Designing a minibinder against an N-acetyltransferase domain-containing protein

The target was a bacterial N-acetyltransferase domain-containing protein.

Target sequence: MKYSTRPAQSSDYEFLFELKKAAEFEPIKAVFGWDEQIQRDIHAEEWAEERPEIIEYHGKAIGSVLLQDKGDHFYFCRFFLLPEYHGKGIGSQVLKDFLTKADCLTKADSLNKPVELCYLQGNRVGDLYLRFGFEITSQNDQFVYMWRSPGQHSGC

Starting binder: MSLREEMLELAREAAKILKEEEGKEISEEEVKRYANYLMQLYFRNRGLSKKELIAKVKKKMKKQ

Here is the predicted structure of the unmutated complex.
């Protein structure tokens, strides 16, 4: 078995902050400079908006992921793995599974909803998204925005 | 207008409102700090209105 997910609980709050810091410290520092209190304030806002799922591997929390329904599209966000779990194919499998989920939800609603995401300039995760059919729709000095049209419904 | 310029304008507007409401002065350094906060929230919460963003940063500025 490769990985599982569960809803985040209040006890995961600090893990999620440290996870995001481990995953995004360098690009945040490069683009904005690192301000611990600002990042904690952002974390509190994100937590209040919606709790992500925790990615578990061999019984250990190793990451997070969230697929939000925005009405006319899905927003794929808060996708992080602890660095020691990079390069094992776990991220690719999670992304594949969540895109399949989005495709199945689109089929069930008889809608044509794309999946959208955004990542910081300098983050190499963009290479992964390109391999899964995302295309860059816009970018600025801080962020890259990507979009993927709905896939086939046959895997539902 | 760039995302940075837009968020600086919002942070300055929040600072102006707080000065009018409570007489509190917010430095340009703090304005830039909160513009960075706004840019990152905009990334995560693209559906927020300018009014909502101003309110959020004003609340943070008040507590400092």
């Amino acid at each position: 078995m490769k990985y599982s997910t569960r809803p985040a609980q209040s006890s995961d709050y600090e893990f999620l902050f440290e996870l995001k810091k481990a995953a995004e410290f360098e690009p945040i520092k490069a683009v904005f400079g690192w301000d611990e209190q600002i990042q904690r304030d952002i974390h509190a806002e994100e937590w209040a908006e919606e709790r992500p799922e925790i990615i578990e591997y061999h019984g250990k929390a190793i990451g997070s992921v969230l697929l939000q329904d925005k009405g006319d599209h899905f927003y794929f966000c808060r996708f992080f793995l602890l660095p020691e779990y990079h390069g094992k194919g776990i991220g690719s499998q999670v992304l594949k599974d969540f895109l399949t989920k989005a495709d199945c939800l689109t089929k069930a609603d008889s809608l044509n909803k794309p999946v959208e995401l955004c990542y910081l300039q300098g983050n190499r995760v963009g290479d992964l998204y390109l391999r899964f059919g995302f295309e860059i729709t816009s970018q600025n000095d801080q962020f890259v925005y990507m979009w993927r049209s709905p896939g086939q419904h046959s895997g539902c | 207008m760039s995302l940075r310029e837009e968020m600086l304008e919002l942070a300055r507007e929040a600072a102006k409102i707080l000065k009018e409401e409570e007489g509190k002065e917010i430095s340009e350094e703090e304005v830039k700090r909160y513009a960075n906060y706004l840019m990152q929230l905009y990334f995560r919460n693209r559906g927020l209105s300018k009014k909502e963003l101003i309110a959020k940063v004003k609340k943070k500025m008040k507590k400092q």

Every structure and outcome described here was predicted by a model, and none was measured in an experiment.

Step 1. The starting binder, the first reference for comparison, received the swaps Asn36 to Met, Tyr42 to His and Arg46 to Ser. Asn36 had hydrogen-bonded to the backbone of target Phe32, Arg46 had rested on target Tyr145, and Tyr42 had no steady partner. Predicted affinity was maintained, and the reference stayed. Met36 met Phe32 without the bond, His42 remained free and Ser46 left Tyr145, suggesting that the lost contacts were dispensable here.

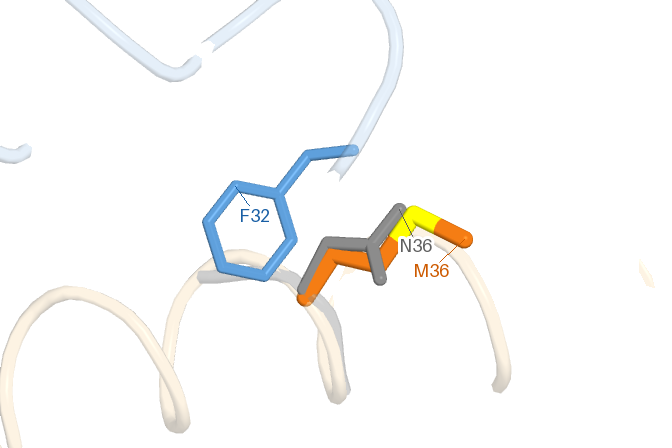
Binder Asn36 to Met beside target Phe32, with the old side chain gray, the new one orange and the target blue. Here and below, any dashes link polar atoms that lie close in one sampled model; the text goes by what most predictions agree on, which may be fewer bonds.

Step 2. Binder Gln40 went to Phe, Tyr42 to Phe and Asn45 to Ser. Gln40 had hydrogen-bonded to target Gln39 and contacted Phe32 and Ile42, while Asn45 grazed target Glu49. As a result, predicted affinity was lost. Phe40 additionally reached target Ile28 and Phe143, and Ser45 bonded to Glu49, but the bonds to Gln39 and the Phe32 backbone vanished. Extra nonpolar contact may not have repaid them.

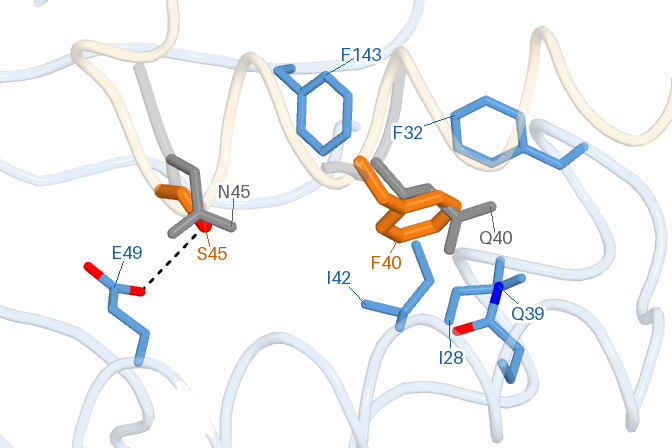
Binder Gln40 to Phe and Asn45 to Ser, with target Phe32, Gln39, Ile42 and Glu49.

Step 3. The binder swaps were Arg33 to Ile, Tyr34 to Trp and Tyr37 to His. All three old residues had touched target Ile38, with Arg33 also salt-bridging target Asp35 and Tyr37 covering target Asp41 and Ile42. Were these adopted, the model indicated, the target would be held far more weakly. Ile33 lost the bridge, Trp34 found no steady partner and His37 missed Asp41, probably leaving this target helix poorly covered.

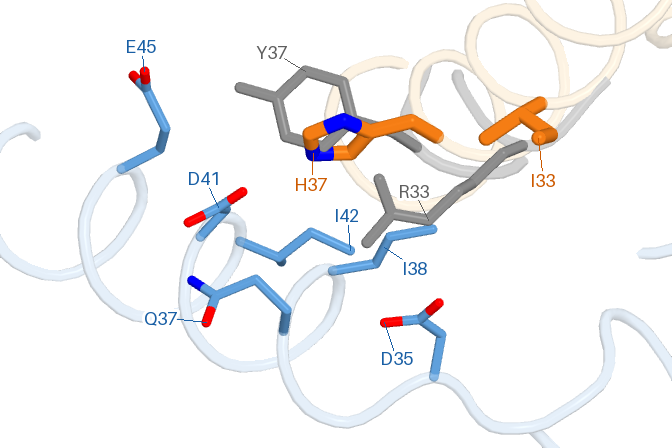
Binder Tyr37 to His and Arg33 to Ile, with target Asp35, Ile38, Asp41 and Ile42.

Step 4. Binder Arg4 went to Ala, Arg33 to Tyr and Lys60 to Gln. Arg4 had skimmed target Val31 and Gln142, while Arg33 and Lys60 paired with target Asp35 and Asp41, respectively. Computed affinity decreased. Tyr33 lay against target Asp35 and Ile38, Gln60 scarcely reached the target and Ala4 had no lasting contact. Removing three positive charges opposite a largely acidic surface was a plausible cause.

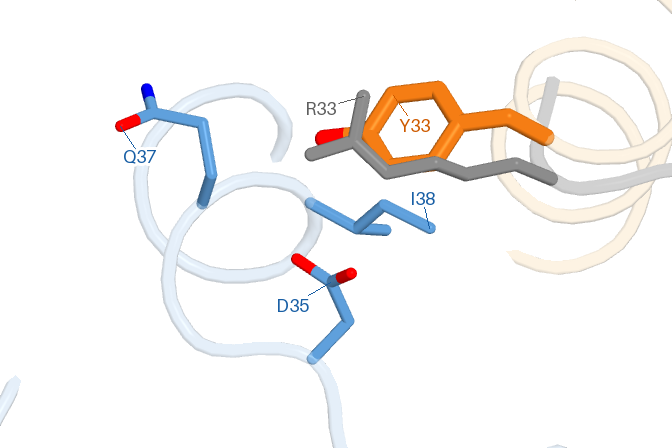
Binder Arg33 to Tyr, with target Asp35, Gln37 and Ile38.

Step 5. Binder Arg33 to Tyr was combined with Tyr37 to Trp. The old pair had spanned target Asp35, Ile38, Asp41 and Ile42. With these swaps, modelled affinity was lost. Tyr33 hydrogen-bonded to Asp35, but Trp37 retained only Ile38, and more distant links to target Tyr75 and Glu46 disappeared. The larger indole may have kept the binder helix from seating properly.

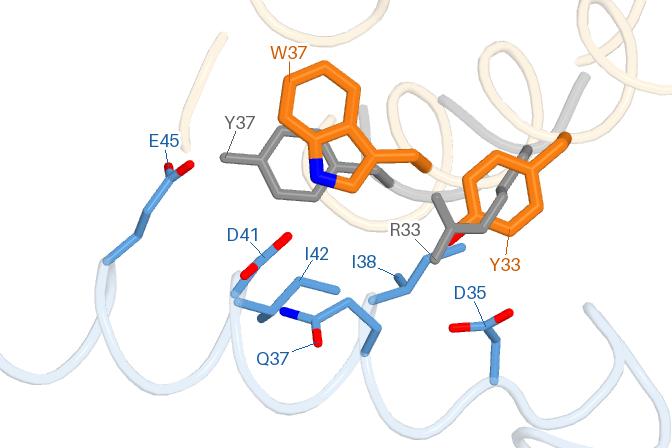
Binder Tyr37 to Trp and Arg33 to Tyr, with target Asp35, Ile38, Asp41 and Ile42.

Step 6. Binder Arg33 went to Gln, Phe43 to Tyr and Lys56 to Phe. Arg33 and Lys56 had bridged to target Asp35 and Glu45, and Phe43 had nestled against target Cys118, Tyr119 and Phe143. With these in place, the target was expected to be held much more weakly. Tyr43 kept Cys118 and Phe143, whereas Gln33 and Phe56 only brushed the surface. Losing both salt bridges together likely contributed.

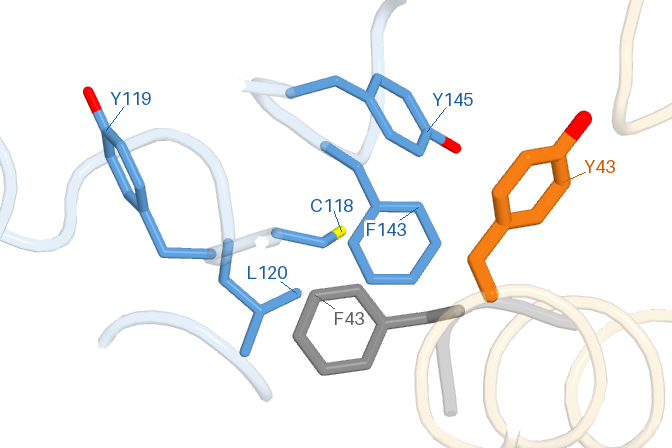
Binder Phe43 to Tyr, with target Cys118, Tyr119 and Phe143.

Step 7. The binder swaps were Leu3 to Trp and Lys56 to Tyr. Leu3 had leaned on target Phe143, and Lys56 had paired with target Glu45. Predicted affinity fell sharply against the reference. Trp3 hardly met Phe143, Tyr56 offered Glu45 a neutral hydrogen bond, and binder Phe43 lost its backbone bond to target Tyr75. Either the bulky indole or the missing charge could have been responsible.

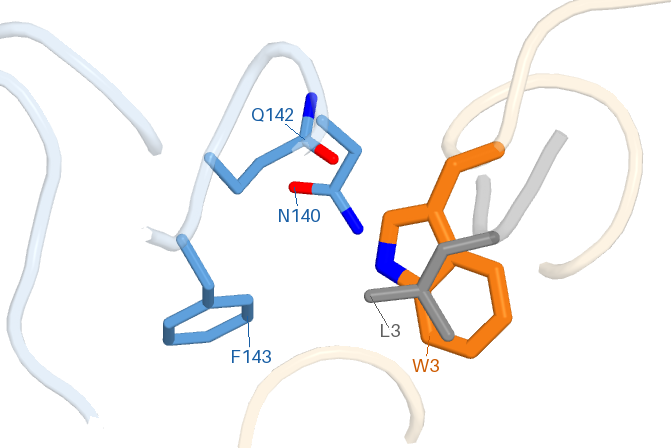
Binder Leu3 to Trp, with target Asn140, Gln142 and Phe143.

Step 8. Binder Arg33 went to His, Met39 to Leu and Gln40 to Ser. Arg33 had paired with target Asp35, Met39 and Gln40 had both touched target Phe32, and Gln40 had bonded to target Gln39. As a result, much predicted affinity was lost. The binder could not be placed reliably, so no new contacts were available to explain why.

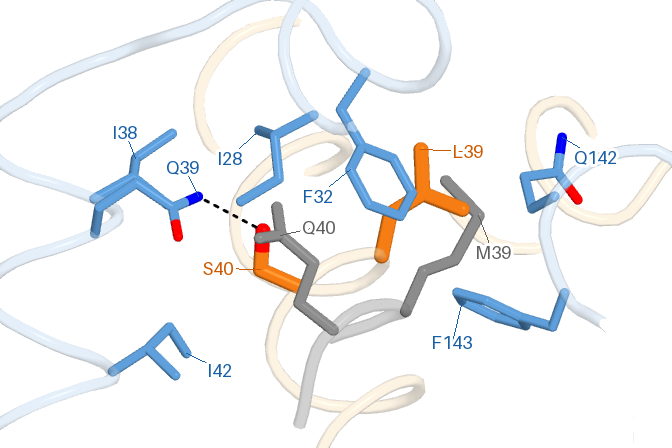
Binder Gln40 to Ser and Met39 to Leu, with target Phe32, Gln39, Ile42 and Gln142.

Step 9. The binder swaps were Arg33 to Met, Arg44 to Tyr and Asn45 to Val. Arg33 had bridged to target Asp35, and Arg44 to target Glu24 and Glu46 beside the like-charged Lys20; Asn45 grazed target Glu49. Were these adopted, the predicted hold would be about equally tight, so the reference stayed. Met33 kept target Ile38, Tyr44 bonded to Glu24 and lay against Lys20, and Val45 met target Glu45, Glu46 and Glu49. Added packing and relieved repulsion perhaps offset the lost bridges.

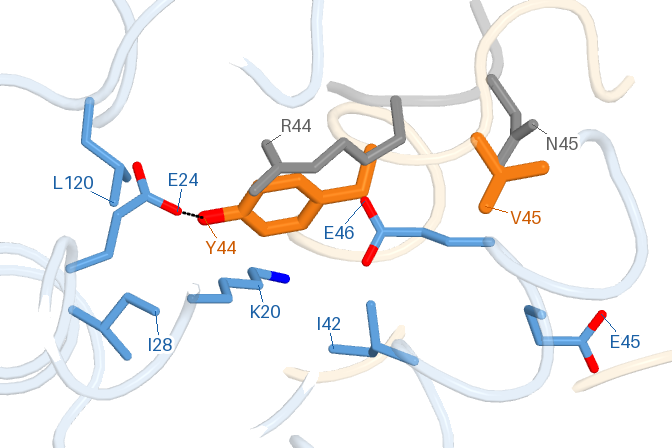
Binder Arg44 to Tyr and Asn45 to Val, with target Lys20, Glu24, Glu45 and Glu46.

Step 10. Binder Arg33 went to Tyr, Phe43 to Glu and Gly47 to Tyr. Arg33 had engaged target Asp35 and Ile38, Phe43 had touched target Cys118, Tyr119 and Phe143, and Gly47 had no steady partner. Predicted affinity increased, and this design became the reference. Tyr33 hydrogen-bonded to Asp35, Glu43 kept Phe143, and Tyr47 reached target Glu49 from the loop. Since Tyr33 had also appeared in weaker designs, the new loop contact was a plausible contributor, though no swap was isolated.

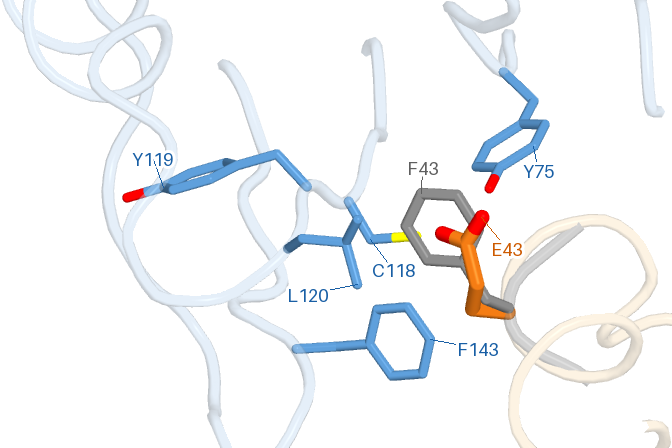
Binder Phe43 to Glu, with target Tyr75, Cys118, Tyr119 and Phe143.

Step 11. The binder swaps were Tyr33 to Asn, Glu43 to Leu and Lys56 to Arg. The old residues had engaged target Asp35, Phe143 and Glu45, respectively. With these changes, a large amount of computed affinity was lost. Arg56 preserved the salt bridge and Leu43 added target Phe32 and Gln142, but Asn33 missed Asp35 and binder Leu3 left target Gln142 and Phe143. Those losses apparently outweighed the new packing.

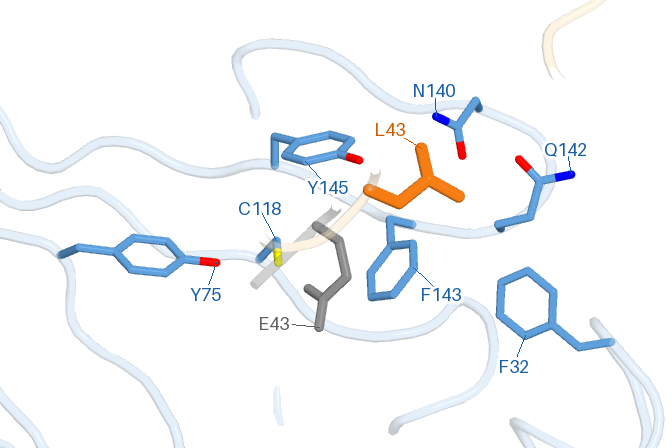
Binder Glu43 to Leu, with target Phe32, Gln142, Phe143 and Tyr145.

Step 12. Binder Leu3 went to Met, Glu43 to Asp and Tyr47 to Glu. Leu3 and Glu43 had shared target Phe143, and Tyr47 had rested on target Glu49. Adopting these was predicted to loosen the hold on the target. The binder shifted: Met3 kept the old contacts, Asp43 bonded to target Tyr75 instead, and Glu47 only skimmed target His73. Repulsion between Glu47 and Glu49 may have encouraged the movement.

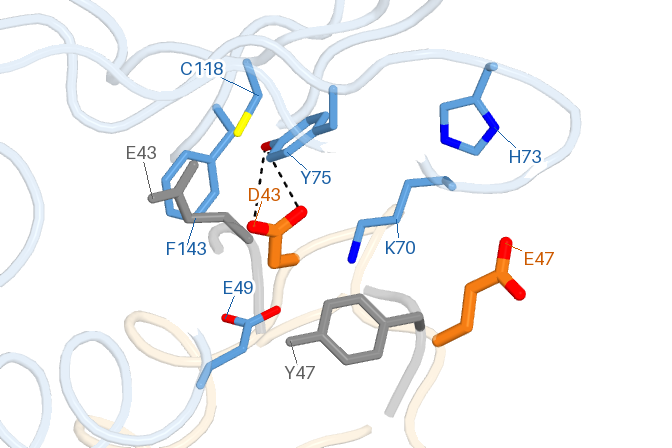
Binder Glu43 to Asp and Tyr47 to Glu, with target Glu49, His73, Tyr75 and Phe143.

Step 13. The binder swaps were Arg46 to Ser and Met61 to Ile. Arg46 had lain on target Tyr145, while Met61 had no steady target contact. Modelled affinity decreased. Neither new residue engaged the target, and binder Tyr33 lost its bond to target Asp35. Ser46 had been tolerated in step 1, so the cost may have depended on its new neighbours, or on Ile61 disturbing the binder's own helix.

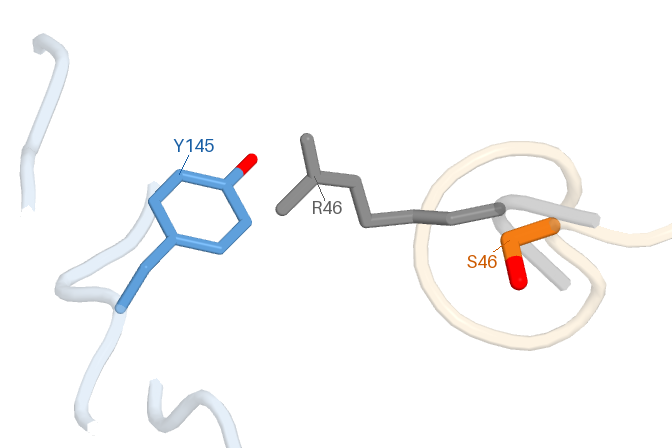
Binder Arg46 to Ser, with target Tyr145.

Step 14. Binder Asn36 went to Met, Arg44 to Asn and Tyr47 to His. Asn36 had bonded to the target's Phe32 backbone, Arg44 had paired with target Glu24, and Tyr47 had touched target Glu49. In consequence, much predicted affinity was lost. Asn44 bonded to target Glu46, but Met36 lacked the backbone bond, His47 left Glu49, and binder Tyr33 left target Asp35. Loosening both ends of this stretch probably added up.

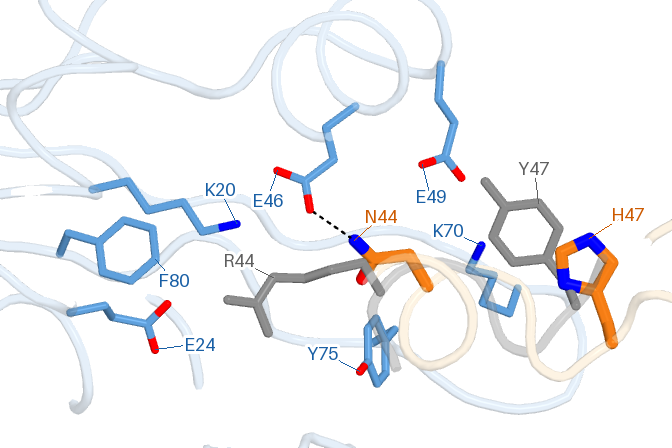
Binder Arg44 to Asn and Tyr47 to His, with target Glu24, Glu46, Glu49 and Lys70.

Step 15. The binder swaps were Tyr33 to Lys, Asn36 to Leu and Lys60 to His. The originals had made polar links to target Asp35, Phe32 and Asp41, respectively. Were these adopted, the model indicated, the target would be held more weakly. Lys33 touched only target Ile38, Leu36 grazed Phe32, and His60 traded the salt bridge for a hydrogen bond to target Glu45. Positive charge at position 33 was seemingly not enough to engage Asp35.

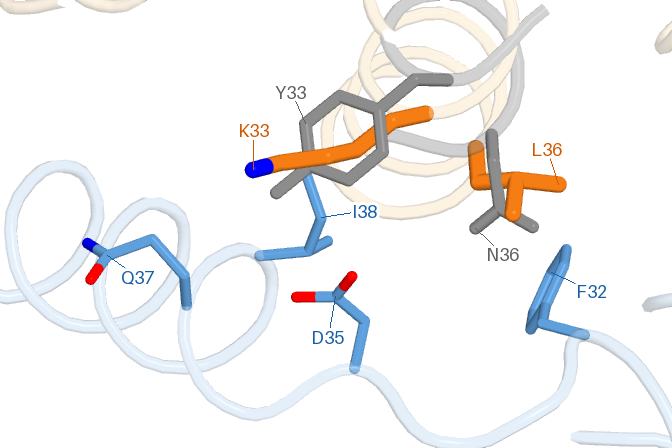
Binder Tyr33 to Lys and Asn36 to Leu, with target Phe32, Asp35 and Ile38.

Step 16. Binder Tyr42 went to His and Arg44 to Asn. Tyr42 had lacked a steady partner, and Arg44 had bridged to target Glu24 close to target Lys20. Predicted affinity increased, and both swaps entered the reference. His42 met target Phe143 and hydrogen-bonded to Tyr145, while Asn44 bonded to target Glu46. These contacts and relief from Lys20 repulsion likely helped. Each swap had appeared earlier without a gain, so context seemed to matter.

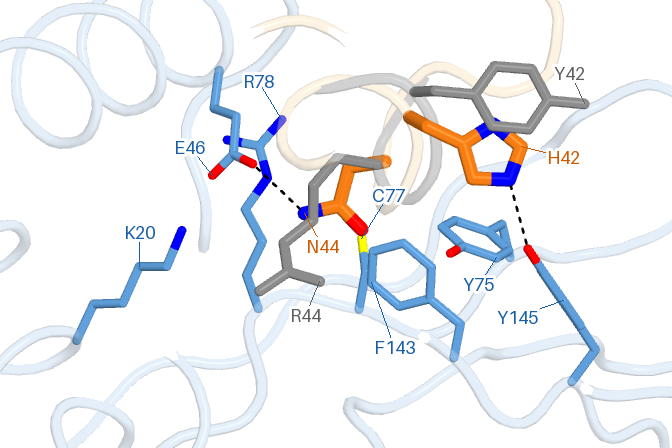
Binder Arg44 to Asn and Tyr42 to His, with target Lys20, Glu46, Phe143 and Tyr145.

Step 17. The binder swaps were Tyr37 to Phe, Arg46 to His and Tyr47 to Gly. In the new reference, the tyrosines had hydrogen-bonded to target Glu45 and Glu49, respectively, and Arg46 had bridged to target Glu116. As a result of the swaps, computed affinity was lost. Phe37 still touched Glu45 but left target Ile38, His46 brushed target Lys70, and Gly47 had no partner. The missing polar links to these acids were a likely cause.

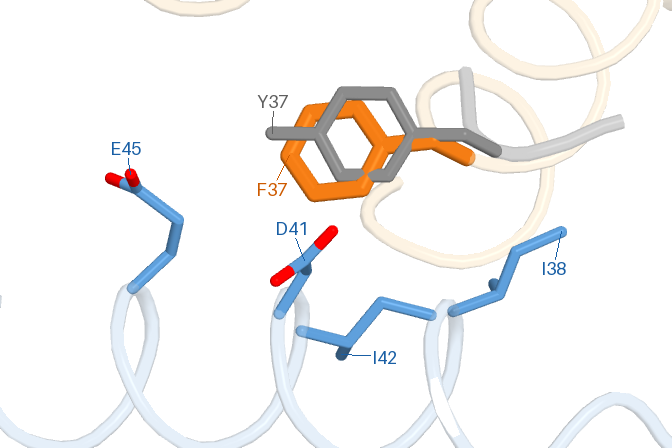
Binder Tyr37 to Phe, with target Ile38, Asp41, Ile42 and Glu45.

Step 18. Binder Tyr37 went to Phe, Arg46 to Ser and Lys60 to Gln. Their polar partners had been target Glu45, Glu116 and Asp41, respectively. With these adopted, the target was predicted to be held far more weakly. Phe37 lacked the bonding hydroxyl, Ser46 only skimmed target Tyr75 and Tyr145, and Gln60 bonded to Glu45. New salt bridges from binder Lys56 and Lys59 apparently could not replace the links removed.

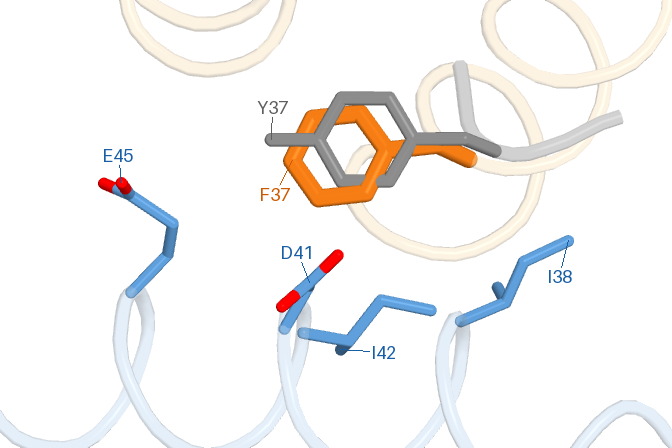
Binder Tyr37 to Phe, shown among target Ile38, Asp41, Ile42 and Glu45.

The best design came from step 16 and was predicted to bind far better than the start. It carried Arg33 to Tyr, Tyr42 to His, Phe43 to Glu, Arg44 to Asn and Gly47 to Tyr.

Final binder: MSLREEMLELAREAAKILKEEEGKEISEEEVKYYANYLMQLHENNRYLSKKELIAKVKKKMKKQ

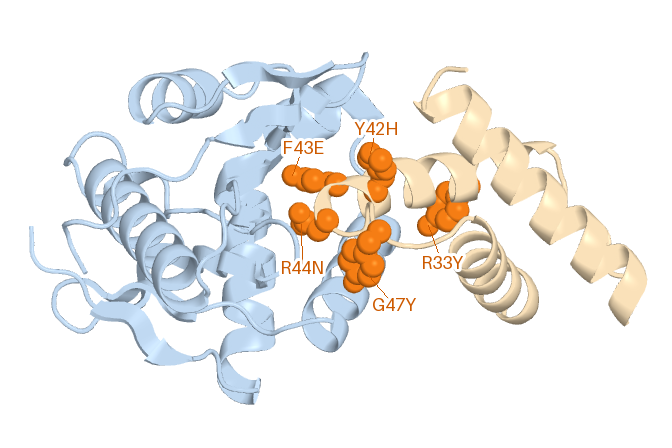
The final complex, with the target pale blue, the binder pale orange and the changed side chains as orange spheres.

The predictions favored a second binder helix whose side chains both packed and hydrogen-bonded. Binder Tyr33 and Tyr37 covered target Ile38 while bonding to Asp35 and Glu45, and the amides of binder Asn36 and Gln40 bonded to the target's Phe32 backbone and Gln39. Binder Leu3 and Met39 supplied nonpolar contact with target Phe143 and Phe32. Binder His42 and Glu43 met the target strands around Phe143, and neutral Asn44 suited the mixed charges near target Lys20 and Glu46.

Around that helix, the predictions favored positive binder residues Arg46, Lys56 and Lys60 opposite target Glu116, Glu45 and Asp41, with binder Tyr47 reaching target Glu49. Because swaps always came in groups, these preferences remained inferences. The model generally disfavored designs that stripped those positive charges, put bulkier rings at binder positions 3, 37 or 40, placed an acid at position 47, or gave up several polar links at once.